# Shaping a nanobody against a RelE/ParE family toxin

A tyrosine on a helix of the target, a type II toxin-antitoxin system RelE/ParE family toxin from Holdemanella, stands out at this binding site: its ring offers a nonpolar surface and its hydroxyl a hydrogen-bonding partner. All structures and binding changes described here are computed, not measured in the lab.

Target sequence: MAYKYLFTDKAQKDLDNILDYLTNHIRNVYAAKSFYVLLNERLALVCDFPESNPIIENRFLGFHEVRKMLIKNYLLYYYVDTDKKTINVLSIRHSLENQEKII

Starting nanobody: QVQLQESGGGLVQPGGSLRLSCAASGRLRSMPIASWFRQAPGKEREFVAVARRRGGTTFYADSVQGRFTVSRDDAKNTVYLQMNSLKPEDTAVYYCAILARISDLITQNYWGQGTQVTVSS

Structure prediction before any mutation:
Amino acid sequence: MAYKYLFTDKAQKDLDNILDYLTNHIRNVYAAKSFYVLLNERLALVCDFPESNPIIENRFLGFHEVRKMLIKNYLLYYYVDTDKKTINVLSIRHSLENQEKII
Amino acid sequence: QVQLQESGGGLVQPGGSLRLSCAASGRLRSMPIASWFRQAPGKEREFVAVARRRGGTTFYADSVQGRFTVSRDDAKNTVYLQMNSLKPEDTAVYYCAILARISDLITQNYWGQGTQVTVSS
């Protein structure tokens, strides 16, 4: 069974904020399009290869190891639930942000 | 579970118009993001348009800017793609993709099965 991805409330909020920032603050709709297109492409690849991105040392959500994936200037954090066959996107943060607040 | 039903595809002459619909049903509370993608024969799937929550910015692929309009009816959990001034290059299978909020904690991605649009004289 193929994996599916899902977003936490925080991750969905992060995505909205990034798209708003790129379009409204930076005023670069092409950057927003590029990010959104690449995000969809990368999440599709993760669904095919769930464990292809590195684990973050000492970062767990319950028993699940947290992984990160770079998309442009942003890091997407997720964990894999092998029982439910889901990729659980936890947050999306600028790559230069304080990584202690990734969840 | 959420189910997507796409409709509105068909055969149309160049310069014509079509309106695609994608209705989401099942256990969903909202659709924060809804998008259209398309795939022409022998080509990779490409982005067409995205409609975000009310008040969010829509944006379009360069190839359809000014000709296509994405819209949504949140009361019906439906997203639309109005396609005007159609060209043979618009021939493709059009897919709906949504992020559907199914609980307070979970928003999940769903894809439709696609609807064929053919622009030919």
């Amino acid at each position: 069974m193929a994996y599916k991805y899902l977003f936490t409330d925080k991750a969905q909020k992060d995505l909205d904020n990034i798209l708003d920032y790129l379009t409204n603050h930076i005023r670069n709709v092409y950057a927003a399009k590029s990010f959104y297109v690449l995000l969809n492409e990368r999440l599709a690849l993760v669904c095919d290869f769930p464990e292809s991105n590195p684990i973050i040392e000492n970062r767990f959500l319950g028993f699940h190891e947290v992984r990160k994936m770079l998309i442009k200037n942003y890091l997407l954090y997720y964990y894999v639930d092998t029982d439910k066959k889901t990729i659980n996107v936890l947050s999306i943060r600028h790559s230069l942000e304080n990584q202690e607040k990734i969840i | 579970q959420v189910q997507l039903q796409e409709s509105g595809g068909g055969l149309v002459q160049p310069g014509g118009s079509l309106r695609l619909s994608c209705a989401a049903s099942g256990r969903l509370r909202s659709m924060p993001i809804a998008s259209w993608f398309r795939q022409a024969p022998g080509k990779e799937r490409e982005f067409v348009a995205v409609a975000r929550r009310r008040g969010g910015t829509t944006f379009y692929a360069d190839s359809v800017q000014g000709r296509f309009t994405v819209s949504r009816d949140d009361a019906k959990n439906t997203v639309y793609l109005q396609m005007n001034s159609l060209k043979p290059e618009d021939t493709a299978v059009y897919y709906c993709a949504i992020l559907a909020r199914i609980s307070d904690l979970i928003t999940q991605n769903y894809w439709g099965q696609g609807t064929q649009v053919t622009v030919s004289s």

Numbering runs sequentially along each chain, without an antibody scheme. The tyrosine is target Y36, surrounded by binder I33, S35, F47 and V50. Among the binding loops, CDR2 faces target D16, L19 and D20, while CDR3 pairs with the target strand at Y5 and F7. Every substitution is in the binder, and each mutant is compared with the baseline, the best design so far.

## 1. L105Y and N109Q

The mutant carries L105Y and N109Q; predicted target binding is preserved. In CDR3, position 105 still only grazes the target. Q109 trades a backbone pairing with target Y5 for hydrogen bonds to Y5 and N40, while binder R53 loses its salt bridges to target D16 and D20. Gains and losses may cancel, and the starting design remains the baseline.

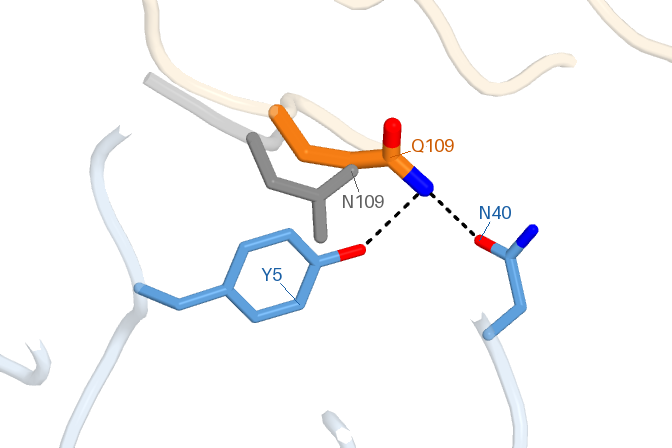
N109Q beside target Y5 and N40, with the old side chain gray, the new one orange and target residues blue. Here and below, any dashes link polar atoms that lie close in one sampled model; the discussion ignores those that don't recur across predictions.

## 2. F59Y and N109I

With F59Y and N109I, predicted binding suffers greatly. In the baseline, F59 of CDR2 rests against target V29, A32 and K33, and N109 meets target Y5. The mutant adds a hydroxyl to the first and removes an amide from the second, but cannot be reliably placed on the target, so the cause is unresolved.

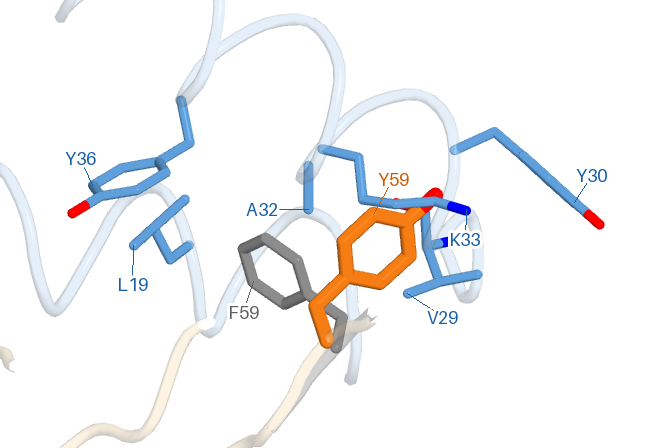
F59Y, laid onto the earlier design's pose, with target L19, V29, Y30, A32, K33 and Y36.

## 3. I33V and L99F

For I33V and L99F, the direction of predicted binding is steeply downward. I33 of CDR1 touches target L15 and Y36, and L99 of CDR3 touches target F7. No dependable mutant complex emerges. Valine may leave a gap, or phenylalanine may crowd its neighbors.

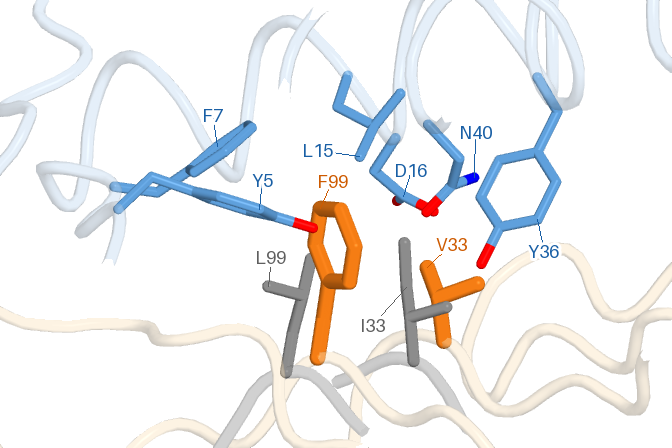
L99F and I33V with target Y5, F7, L15, D16, Y36 and N40.

## 4. L105Y and T107S

The mutant carries L105Y and T107S; predicted target binding is enhanced. Y105 forms a backbone-to-backbone hydrogen bond with target D9, which leucine only brushed. S107 keeps threonine's backbone pairing with target F7 and its contact with Q12. Longer backbone pairing may outweigh the loss of binder R53's salt bridges, though neither substitution is tested alone. Both enter the baseline.

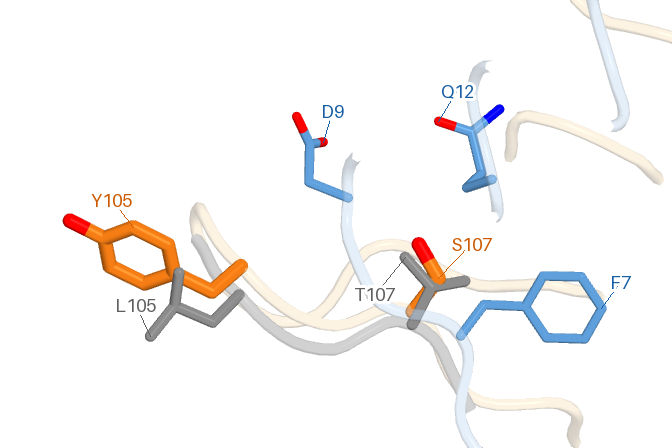
T107S and L105Y with target F7, D9 and Q12.

## 5. R52W and F59W

With R52W and F59W, predicted binding is essentially unaffected. In CDR2, W52 gives up arginine's salt bridges to target D16 and D20, but hydrogen-bonds to D16 and lies against D16, L19 and D20. W59 adds target L19 to its contacts, and binder N109 regains backbone pairing with target Y5. These gains may offset the lost charge pairing. The baseline stands.

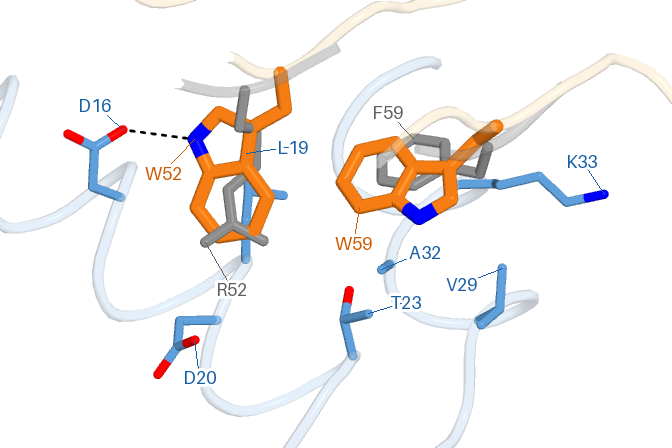
F59W and R52W with target D16, L19, D20, T23, V29, A32 and K33.

## 6. R52L and F59P

For R52L and F59P, predicted binding moves in no clear direction. L52 retains only target L19, and P59 only target K33. Binder T57 gains a backbone hydrogen bond to target N24, while binder Y60 loses one to K33. The contacts do not explain why so much loss is tolerated. Neither substitution is kept.

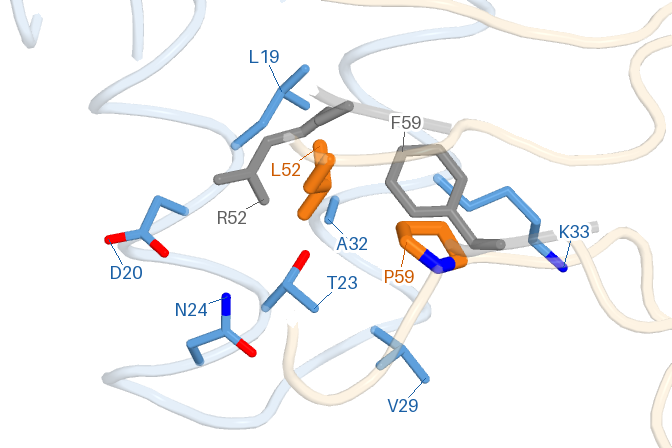
F59P and R52L with target L19, D20, T23, N24, V29, A32 and K33.

## 7. R52G and F59Y

The mutant carries R52G and F59Y; predicted target binding is diminished. Y59 gains a hydrogen bond to target T23 but leaves Y36, and G52 makes no lasting contact. Arginine, tryptophan and leucine all reach target L19, so losing that contact may contribute to the decline.

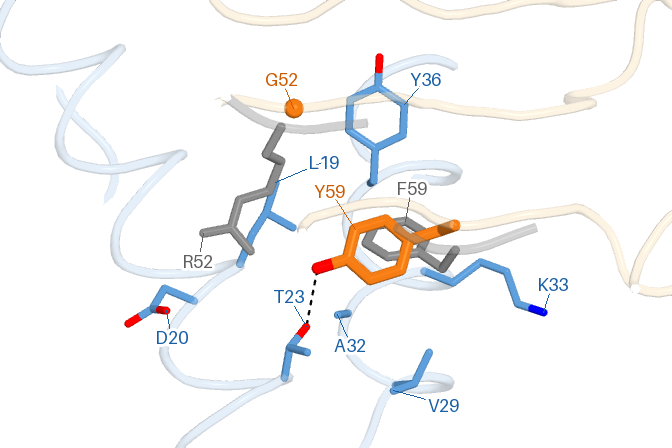
F59Y and R52G with target L19, D20, T23, V29, A32, K33 and Y36.

## 8. S35L and Y105R

With S35L and Y105R, predicted binding suffers severely, and no trustworthy arrangement is found. Leucine cannot supply the hydroxyl with which S35 of CDR1 can hydrogen-bond to target Y36. Position 105 meets target D9 through its backbone, which arginine retains, so S35L is the likelier, though unproven, cause.

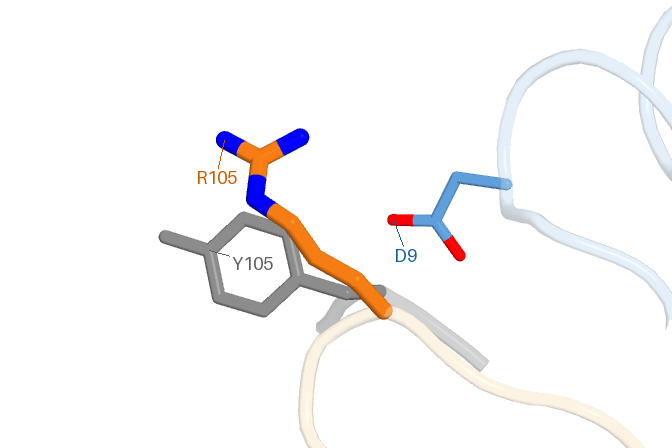
Y105R with target D9.

## 9. S35V and I106V

For S35V and I106V, predicted binding heads sharply downward, leaving the complex uncertain. Valine at 35 places a branched, nonpolar group where serine hydrogen-bonds to target Y36. At 106 in CDR3, it shortens the side chain touching target L6. Either could matter.

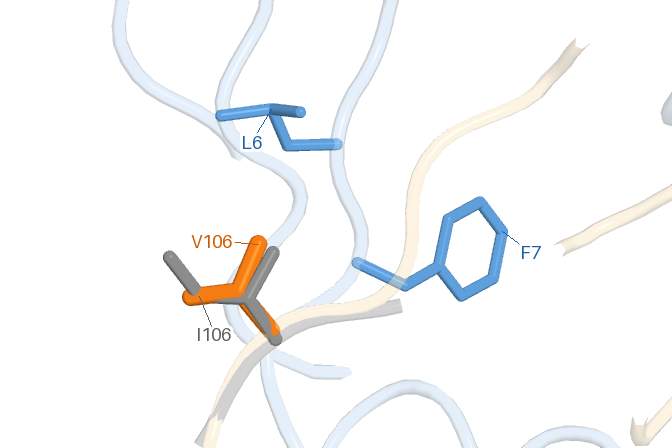
I106V with target L6 and F7.

## 10. D104F and S107P

The mutant carries D104F and S107P; predicted target binding is greatly diminished. In the baseline CDR3, D104 only skims target D9, whereas S107 pairs with the backbone of target F7. Proline lacks an amide hydrogen and restricts backbone shape, so it plausibly disrupts this pairing, although no reliable structure confirms it.

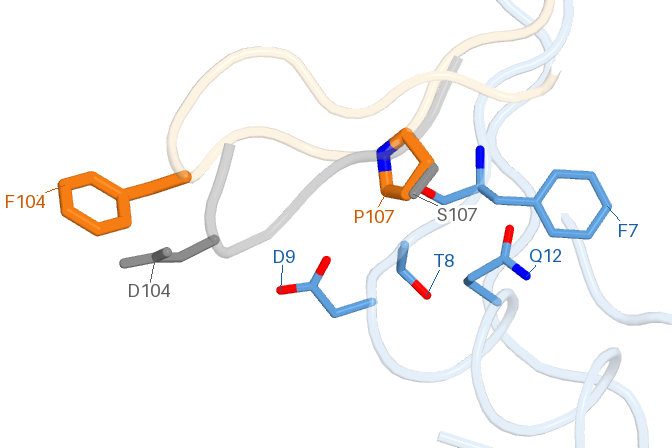
S107P and D104F with target F7, T8, D9 and Q12.

## 11. R52E and F59W

With R52E and F59W, predicted binding suffers heavily, and the binder finds no settled position. Mutant 5 tolerates the same W59 beside target V29, A32 and K33 and differs only at 52, which implicates glutamate. Its negative charge probably repels target D16 and D20, the partners of the original arginine.

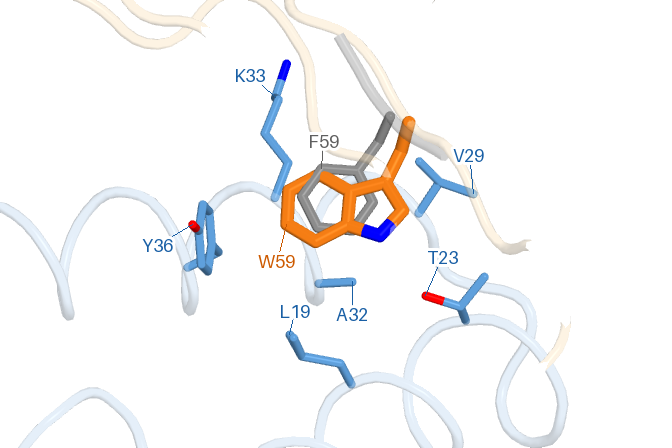
F59W with target L19, T23, V29, A32, K33 and Y36.

## 12. V50W and L99N

For V50W and L99N, the direction of predicted binding is strongly downward, with no credible complex to inspect. V50 of CDR2 sits against target Y36, where tryptophan may be too large. Asparagine at 99 would also replace a nonpolar partner of target F7 with a polar one.

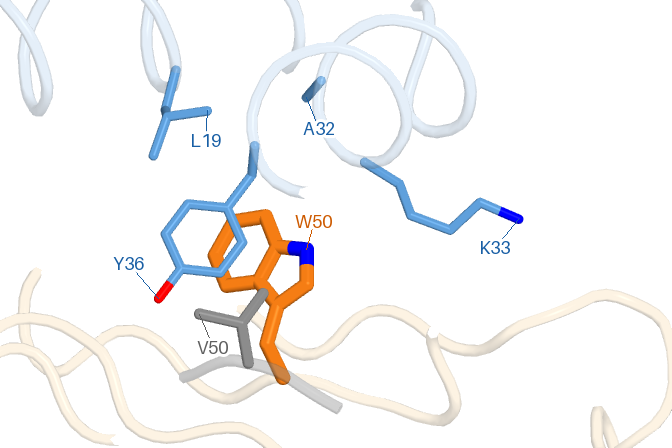
V50W with target L19, A32, K33 and Y36.

## 13. S35H and F59K

The mutant carries S35H and F59K; predicted target binding is drastically diminished, and its placement is unreliable. Histidine can hydrogen-bond but may not fit serine's space beside target Y36. Lysine removes the ring at 59 and could bring positive charge near target K33.

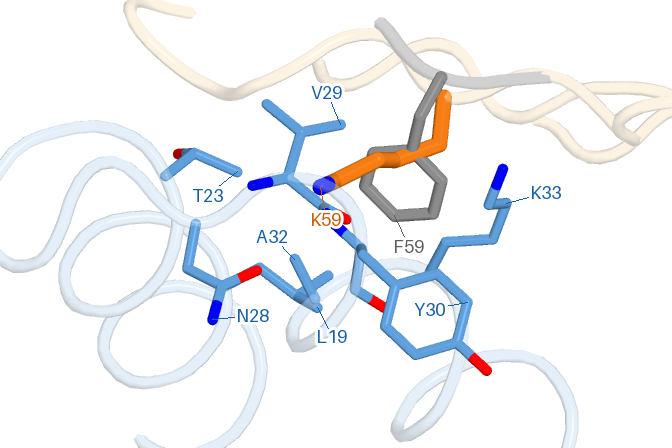
F59K, laid onto the earlier design's pose, with target L19, T23, N28, V29, Y30, A32 and K33.

## 14. R52Y and I106F

With R52Y and I106F, predicted binding suffers. Y52 touches target L19 and hydrogen-bonds to its backbone, but the salt bridges to D16 and D20 disappear. F106 contacts target T8 instead of L6. Since mutants 5 and 6 tolerate losing those bridges, the shift at 106 may contribute.

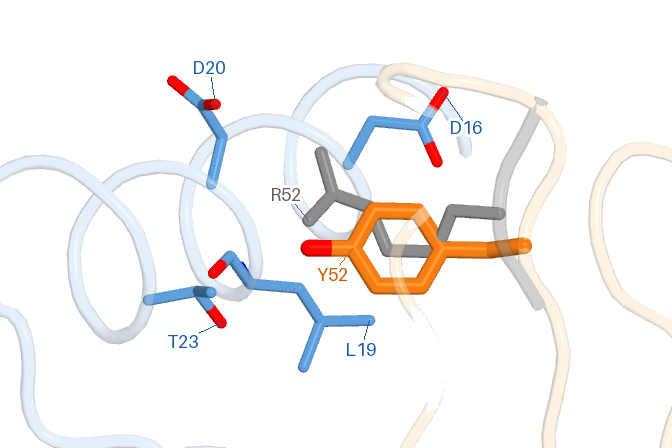
R52Y with target D16, L19, D20 and T23.

## 15. S107E and N109D

For S107E and N109D, predicted binding turns steeply downward. In the baseline, S107 meets target F7 and Q12, and N109 hydrogen-bonds to target Y5. The mutant's contacts cannot be established, but burying carboxylates along this strand, near target D9, could be costly.

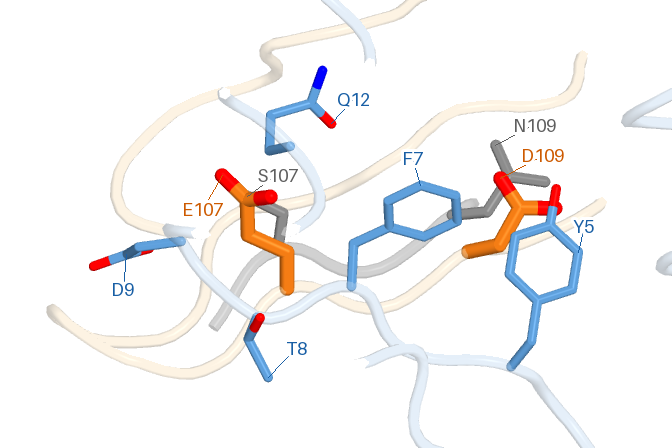
S107E and N109D with target Y5, F7, T8, D9 and Q12.

## 16. L99I and R101P

The mutant carries L99I and R101P; predicted target binding is much diminished, with no convincing bound arrangement. Proline removes the charge behind R101's salt bridge to target D9 and may distort CDR3. Isoleucine alters the branching beside target F7. Their effects cannot be separated.

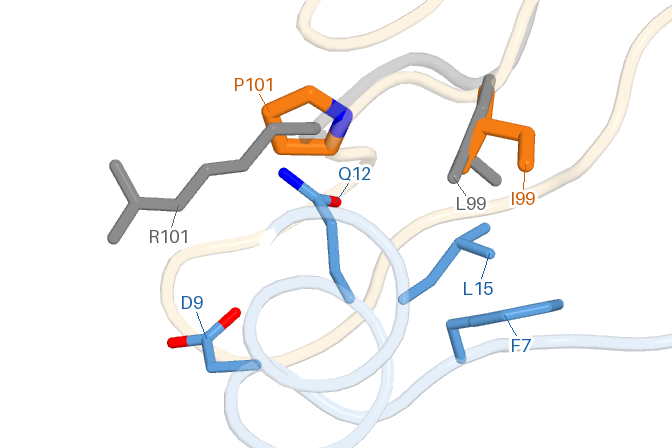
L99I and R101P with target F7, D9, Q12 and L15.

## 17. R54S and N109Q

With R54S and N109Q, predicted binding improves. Position 54 in CDR2 has no persistent target contact before or after. Q109 keeps a hydrogen bond to target Y5 and adds one to N40, presumably through its greater reach, while binder Y60 loses its bond to target K33. N109Q also reaches N40 in mutant 1 without a net gain, so R54S or the changed baseline may matter. Both substitutions are kept.

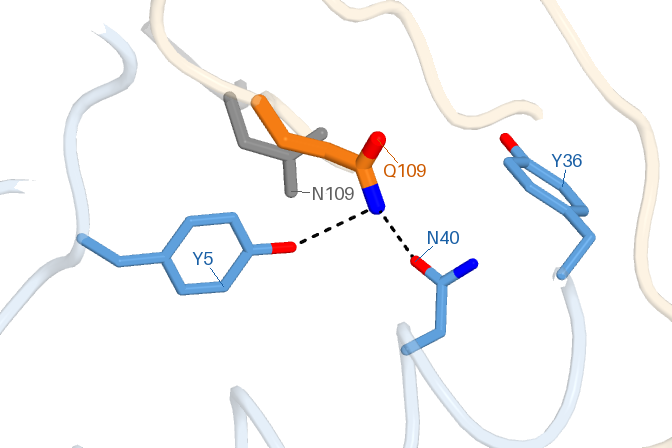
N109Q with target Y5, Y36 and N40.

## The resulting design

The best design combines R54S, L105Y, T107S and N109Q. Its predicted binding is far better than that of the start, although the modelled interface is only moderately confident.

Final sequence: QVQLQESGGGLVQPGGSLRLSCAASGRLRSMPIASWFRQAPGKEREFVAVARRSGGTTFYADSVQGRFTVSRDDAKNTVYLQMNSLKPEDTAVYYCAILARISDYISQQYWGQGTQVTVSS

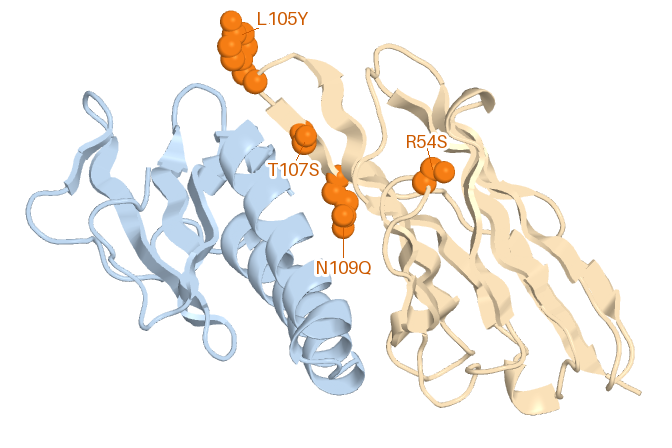
The final complex, with the target pale blue, the binder pale orange and side chains that differ from the start as orange spheres.

## What this target wants from a binder

Around target Y36, the predictions favor nonpolar binder residues I33, F37, F47 and V50, with a small hydrogen-bonding serine at 35. Every mutant replacing that serine fares far worse, though each carries another substitution.

Along the target strand, they favor CDR3 backbone pairing through Y105 and S107, leucine at 99 against target F7, isoleucine at 106 against target L6, arginine at 101 opposite target D9, and glutamine at 109 spanning target Y5 and N40.

CDR2 appears more permissive. Binder R52 complements target D16 and D20 while covering L19, and binder F59 lies against target V29, A32 and K33. Yet tryptophan at both positions, or leucine with proline, is tolerated.

The predictions argue most directly against negative charge at binder position 52. Less certainly, because the substitutions come in pairs, they discourage glycine at 52, extra bulk at 35 or 50, tyrosine or lysine at 59, replacing L99, and placing proline or acidic residues at the CDR3 contacts.